Nanobody design against an archaeal Sm-like protein

The target is a putative snRNP Sm-like protein from Archaea, and the sequence used here may be one domain of it. The binding site runs from a helix near the N-terminus, through a short loop, onto the neighbouring beta strands. The binder is a 125-residue nanobody (VHH).

Target sequence: MTRPFDELTKVLGQQVLVRLKGDRIVRGTLASFDVHLNIILENAEELANNEEQSVKEKYPKIMVRGDNIIFIAL

Starting design: QVQLQESGGGLVQAGGSLRLSCAASGRTDDIIAMGWFRQAPGKEREFVAAIYWKSGSTKYVDSVKGRFTISRDNSKNTVYLEMNSLKPEDTAVYYCGAIADGTGLITEPERYDYWGQGTQVTVSS

Folding the sequences together gives this model.
Amino acid sequence: MTRPFDELTKVLGQQVLVRLKGDRIVRGTLASFDVHLNIILENAEELANNEEQSVKEKYPKIMVRGDNIIFIAL
Amino acid sequence: QVQLQESGGGLVQAGGSLRLSCAASGRTDDIIAMGWFRQAPGKEREFVAAIYWKSGSTKYVDSVKGRFTISRDNSKNTVYLEMNSLKPEDTAVYYCGAIADGTGLITEPERYDYWGQGTQVTVSS
Repeated sequence: MTRPFDELTKVLGQQVLVRLKGDRIVRGTLASFDVHLNIILENAEELANNEEQSVKEKYPKIMVRGDNIIFIAL
Repeated sequence: QVQLQESGGGLVQAGGSLRLSCAASGRTDDIIAMGWFRQAPGKEREFVAAIYWKSGSTKYVDSVKGRFTISRDNSKNTVYLEMNSLKPEDTAVYYCGAIADGTGLITEPERYDYWGQGTQVTVSS
């Protein structure tokens, strides 16, 4: 049986795109997650919410609280 | 519930090569990642390399990049560490670890649920 967190396990170590509350977009390497969907992203980039999705800011490592996540594009 | 068995250690001259193997047995379906750590006398266990089991993505400590390659054979539940251009500073006991319960950072030894008994690698000058 495949559960939603099993799908996240498949992409550990790969780049994901994350939509956050406040219409913010972050992409980065999914390094870890927990049962509350708190995630660690490595080499993370916050993207401008525009057609070009230019990089607004870079972070070597961030934790994103699960309650701020709208979706994760797999 | 997961047993790990390392092999392939030994004595080698500086500049030489070794291939370590780690075979997993038991309840292996839940393995999320496998990694190699090393411990020299008087030092803490140090991250060397790891591989995420499903994606195949790898991570290395900077001091081994370009010299060591981690790979896997899912059909045999085995991970390998190809060590090239060995230096005396690579001398250590090499341990295989597995993450199977929950997720954690693959570089942190305290996140690993299972460990092998270690295999000695000695690099002489």

Residues are numbered sequentially along each chain, not by an antibody scheme. All structures and binding effects described here are inferred by computation rather than measured.

In the starting model, the binder's CDR2 lies along the target's K10, L12, G13 and Q14, with a hydrogen bond to A31 and a salt bridge from binder K59 to target E42. CDR3 rests on the target's A31 and F33, and CDR1 on its T9. Every mutation is in the binder. Each variant is built on and compared with the reference, meaning the best design so far, which is initially the starting design.

1. With Y52F in CDR2, the binder is predicted to underperform the reference. The tyrosine packs against the target's L12 and G13 and hydrogen-bonds to the backbone of target A31. Phenylalanine keeps the ring but lacks the hydroxyl, and the variant cannot be placed with confidence. That hydrogen bond may help secure this particular starting pose.

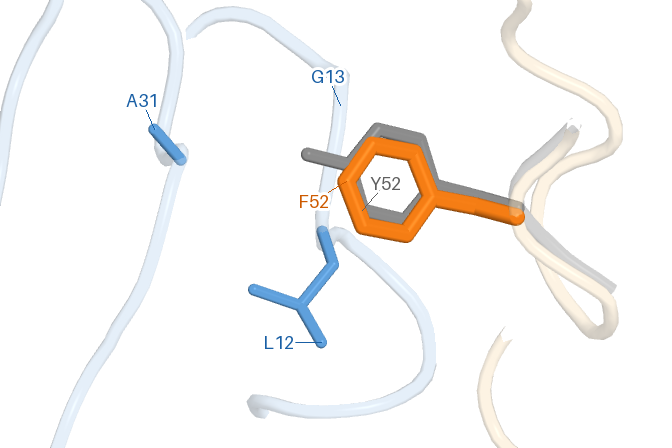
Y52F beside target L12, G13 and A31, with the old side chain in gray, the new one in orange and the target's residues in blue. Throughout, dashed lines are the polar contacts of just the one model drawn; a bond that most other predictions lack is treated as absent in the text.

2. The predicted outcome of G104A in CDR3 is a loss of binding. The glycine only grazes the target's A31 and S32, and with alanine no reliable pose emerges. There may be no room for a methyl group here, or the loop may need a backbone shape that glycine adopts more easily.

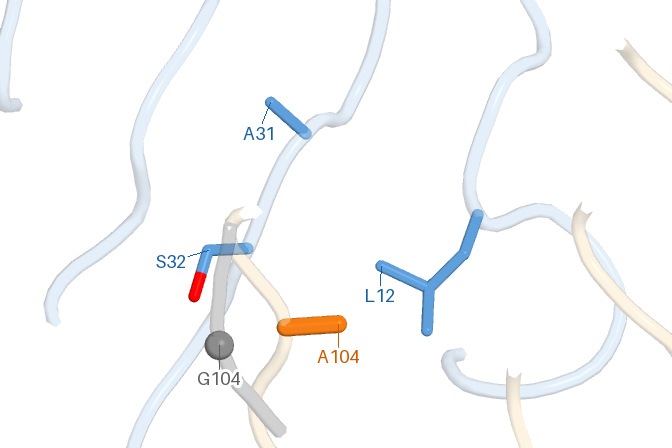
G104A with target L12, A31 and S32.

3. Against the reference, S57A in CDR2 likely ties on predicted binding. The serine packs against the target's G13 and hydrogen-bonds to its backbone, whereas alanine retains only the packing. This surface hydrogen bond seems to add little, perhaps because water can take its place. The serine stays.

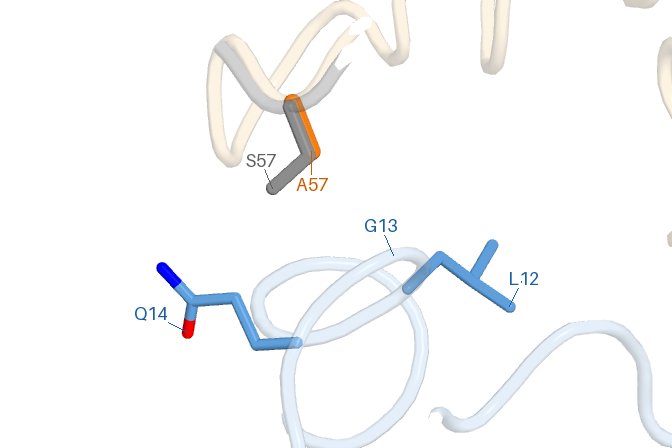
S57A with target L12, G13 and Q14.

4. Carrying S55Y, T103Y and G104V together, the binder is expected to underperform the reference. Binder S55 normally hydrogen-bonds to the backbone of target L12 and leans on Q14, while binder T103 rests on target F33 and G104 skims target A31 and S32. All three replacements are bulkier, and the binding mode becomes uncertain. Crowding is plausible, but no single mutation can be blamed.

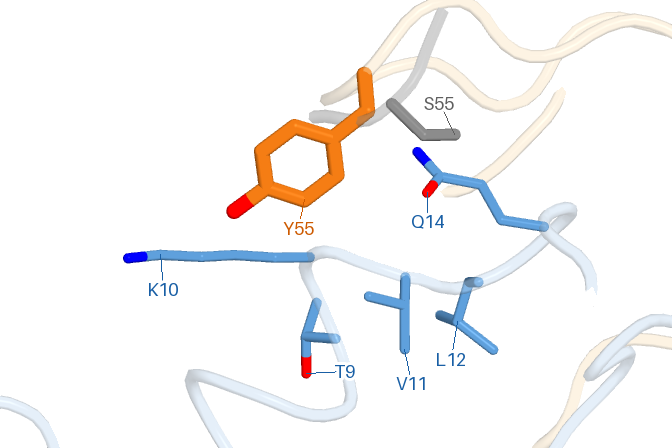
S55Y with target T9, K10, V11, L12 and Q14.

5. The computed outcome of G102A in CDR3 is a large gain in binding. The glycine has no lasting contact with the target, but the alanine packs against target F33 and forms a backbone-to-backbone hydrogen bond with it. Alanine restricts the main chain more than glycine does, so it may hold the loop in position against this strand while its methyl adds a nonpolar contact. Binder I32 loses its packing on target T9, yet the variant becomes the reference.

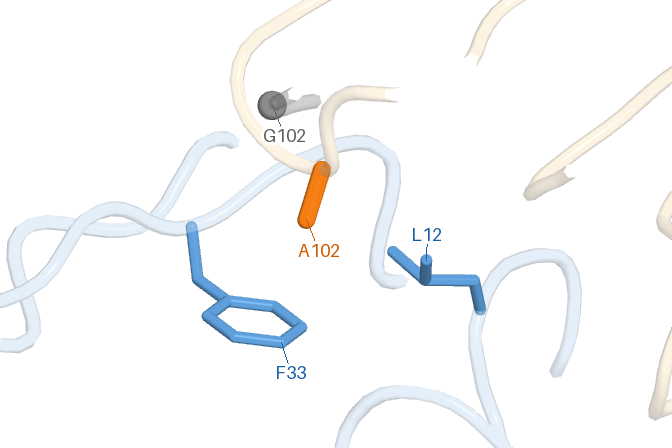
G102A with target L12 and F33, the old binder laid onto the new pose.

6. Against the new reference, R111K in CDR3 likely ties on predicted binding. Neither arginine nor lysine makes a steady contact with the target, and the swap preserves the positive charge, so little change is unsurprising. The reference keeps its arginine.

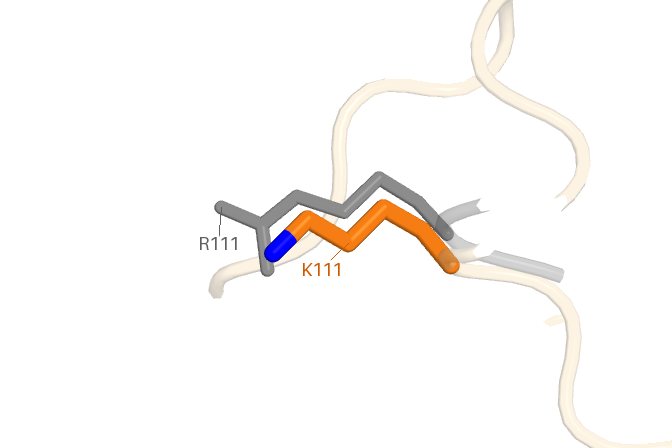
R111K, with no target residue close enough to be drawn.

7. With Y52A, S55Y and L105V combined, the binder is predicted to fall far below the reference. In that reference, binder Y52 covers target L12 and G13, though it no longer shows the hydrogen bond to A31. Binder S55 engages target L12 and Q14, and binder L105 sits on target A31. The variant shrinks the two packing side chains and enlarges the serine, and no trustworthy pose results. Lost packing and crowding could both contribute.

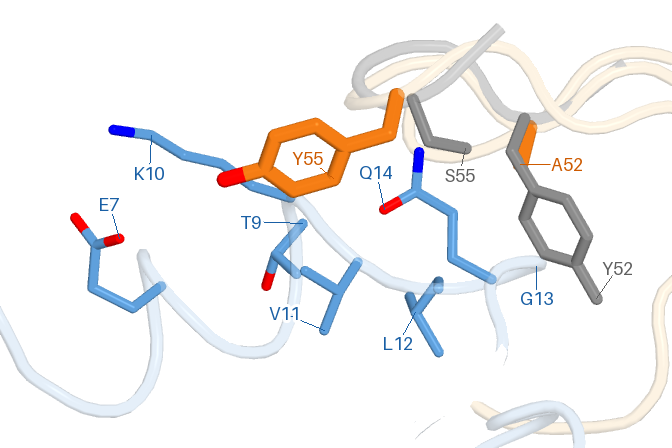
S55Y and Y52A with target E7, T9, K10, V11, L12, G13 and Q14, the variant laid onto the earlier design's pose.

8. The expected outcome of T103A in CDR3 is a large loss of binding. In the current reference the threonine packs against the target's D34, and with alanine the complex is no longer modelled with confidence. Trimming the side chain may weaken that contact or unsettle the loop in this sequence context, but the contacts do not establish a cause.

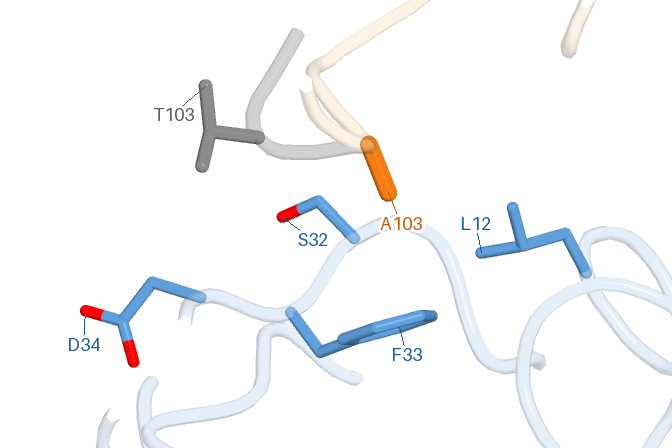
T103A with target L12, S32, F33 and D34.

9. Against the reference, the combination of Y52F, T103A and R111K likely wins on predicted binding. Binder F52 packs against target L12 and G13 as the tyrosine did. Binder A103 keeps the contact with target D34 and adds a backbone-to-backbone hydrogen bond to F33. Binder K111 makes no steady contact, while K54 gains packing on target T9.

Separately, T103A loses heavily and R111K ties on this same reference, and Y52F loses on the starting design. The hydroxyl at position 52 may be dispensable now that it no longer bonds to target A31, but the contacts do not explain why the three succeed together, and none can take the credit alone. All three are carried into the new reference.

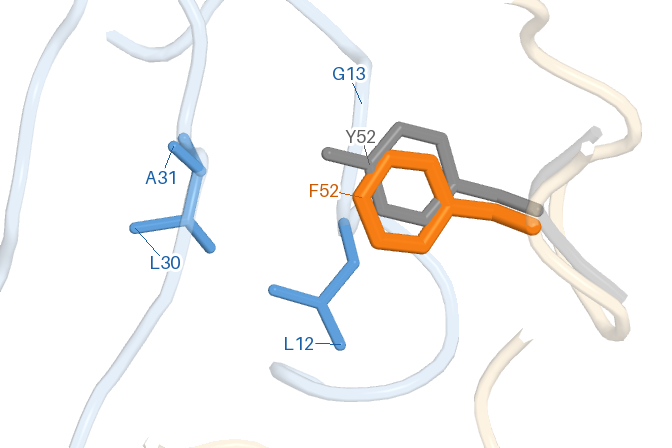
Y52F with target L12, G13, L30 and A31.

10. Given I32T, F52S and S57T at once, the binder is computed to underperform the reference by a wide margin. Binder I32 only brushes target T9 and L12, F52 covers target L12 and G13, and S57 bonds to the backbone of target G13. No dependable pose is found for the variant. Replacing an aromatic ring with a small polar group over a nonpolar patch is a plausible cause, consistent with variant 7, although neither variant isolates it.

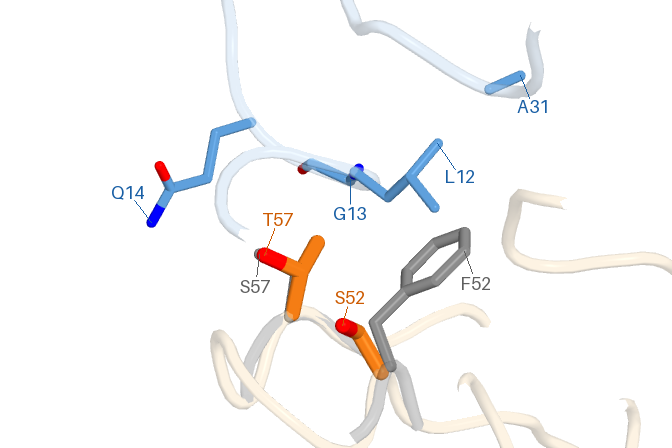
S57T and F52S with target L12, G13, Q14 and A31, the variant laid onto the earlier design's pose.

11. The predicted outcome of G104A, now made on the current reference, is a large loss of binding. The glycine still makes only glancing contact with target A31 and S32, and alanine again leaves the pose unresolved. Losses in two backgrounds suggest that this position needs glycine's small size or backbone freedom.

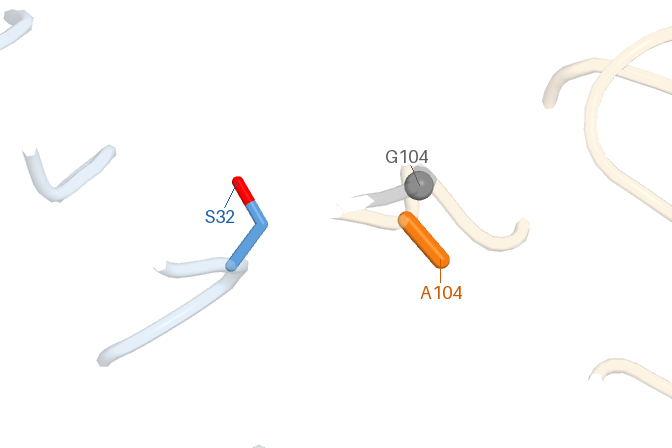
G104A with target S32, the variant laid onto the earlier design's pose.

12. Against the reference, A103Y likely loses heavily on predicted binding. The tyrosine still packs against target D34, but the alanine's backbone hydrogen bond to target F33 disappears. Accommodating the large ring may pull the binder's main chain away from the strand, a cost that the side-chain contact does not appear to repay.

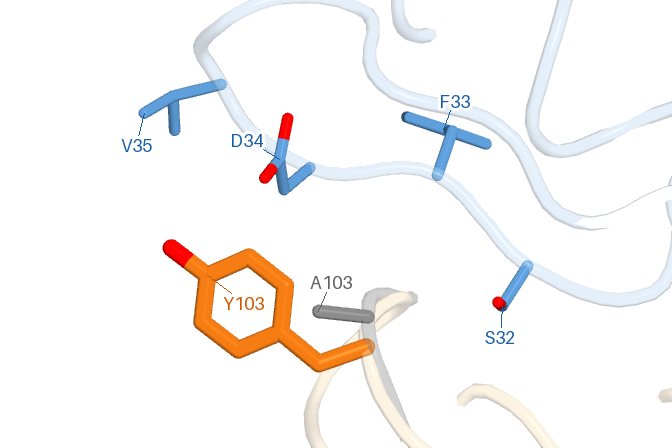
A103Y with target S32, F33, D34 and V35.

13. With I99L in CDR3, the binder is predicted to outperform the reference. Neither residue holds a steady contact with the target, so the contacts do not explain the gain. Moving the side-chain branch away from the backbone might help the base of the loop settle into its bound shape. This variant becomes the reference.

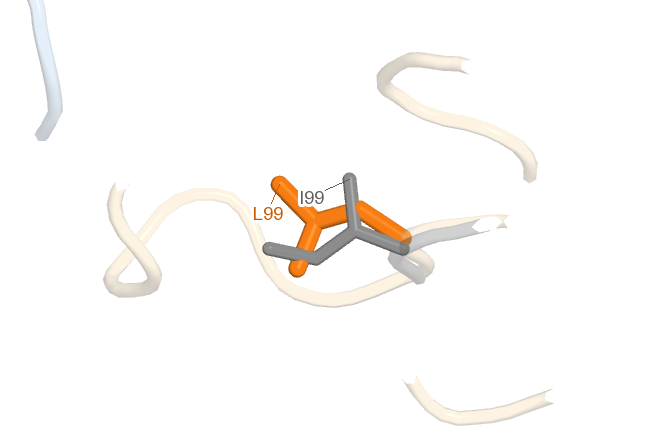
I99L, with no target residue close enough to be drawn.

14. The computed outcome of M34V in CDR1 is no real change in binding. Neither methionine nor valine engages the target steadily. This position usually faces the nanobody's core, which seems to accept the smaller hydrophobic residue. The methionine is retained.

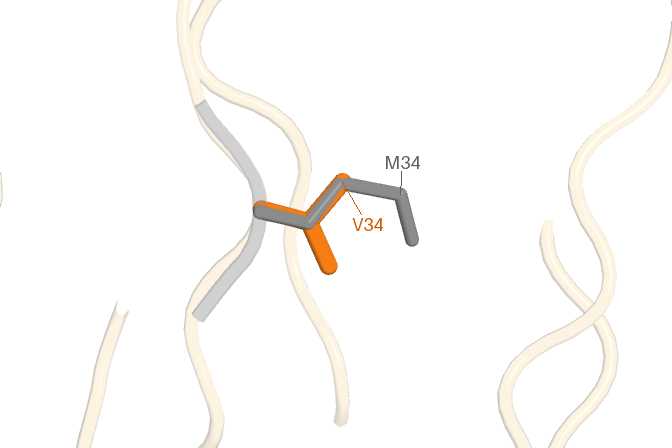
M34V, with no target residue close enough to be drawn.

15. Against the reference, P109V in CDR3 likely ties on predicted binding. The position has no persistent target contact before or after the mutation, and proline's rigidity appears unnecessary for presenting the contacting part of the loop. The reference is unchanged.

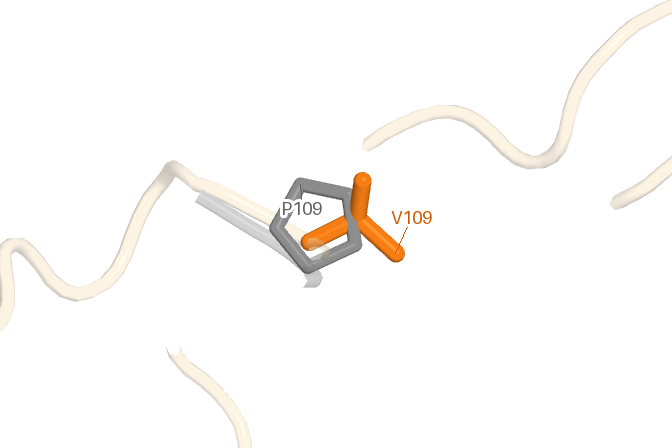
P109V, with no target residue close enough to be drawn.

16. With A103P, the binder is expected to underperform the reference severely. The alanine packs against target D34 and bonds through its backbone to target F33, whereas the proline variant has no convincing pose. Proline lacks an amide hydrogen and constrains the main chain, and either property could disrupt that pairing.

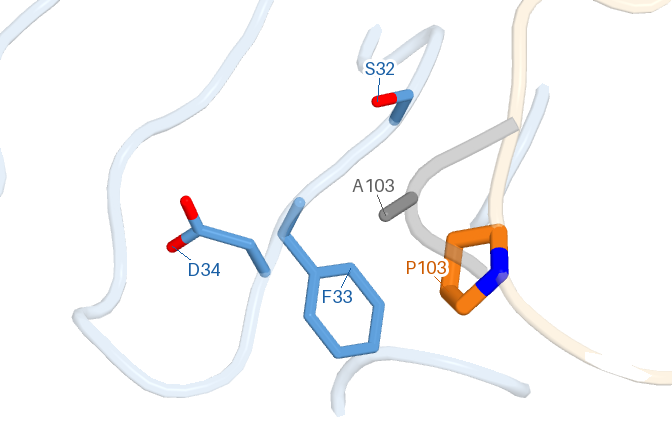
A103P with target S32, F33 and D34.

The best design overall is variant 13, which carries Y52F, I99L, G102A, T103A and R111K. It is predicted to bind far better than the starting design, and its interface is modelled with confidence.

Final design: QVQLQESGGGLVQAGGSLRLSCAASGRTDDIIAMGWFRQAPGKEREFVAAIFWKSGSTKYVDSVKGRFTISRDNSKNTVYLEMNSLKPEDTAVYYCGALADAAGLITEPEKYDYWGQGTQVTVSS

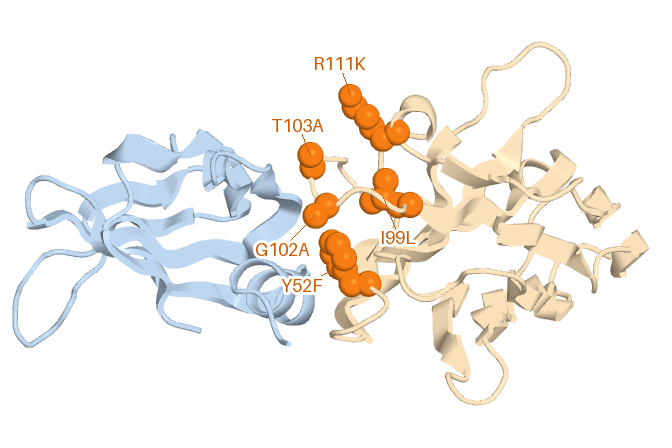
The whole final complex, with the target in pale blue, the binder in pale orange and the side chains that differ from the start as orange spheres.

For this target, the predictions favor a CDR3 that brings its backbone close to the strand around target F33. Alanines at binder positions 102 and 103 hydrogen-bond to the F33 main chain and pack against F33 and D34 respectively, although A103 is favored only in the company of F52 and K111. Position 104 does best as glycine. Binder L105 supplies hydrophobic packing on target A31 and I40, and leucine is preferred to isoleucine at position 99 despite having no steady target contact.

In CDR2, the predictions favor an aromatic ring at position 52 over the target's L12 and G13. Small residues at 55 and 57 sit against the same stretch of target backbone, with alanine serving about as well as serine at 57. Binder K54 packs against target K10 and binder K59 pairs with target E42, but neither lysine is tested by mutation.

The changes disfavored by the predictions are any added side chain at 104, and tyrosine or proline at 103. Shrinking 52 and placing tyrosine at 55 are also suspect, though both appear only in losing combinations. Because a mutation's effect here depends on the rest of the sequence, F52, A103 and K111 are best kept together on the A102 background.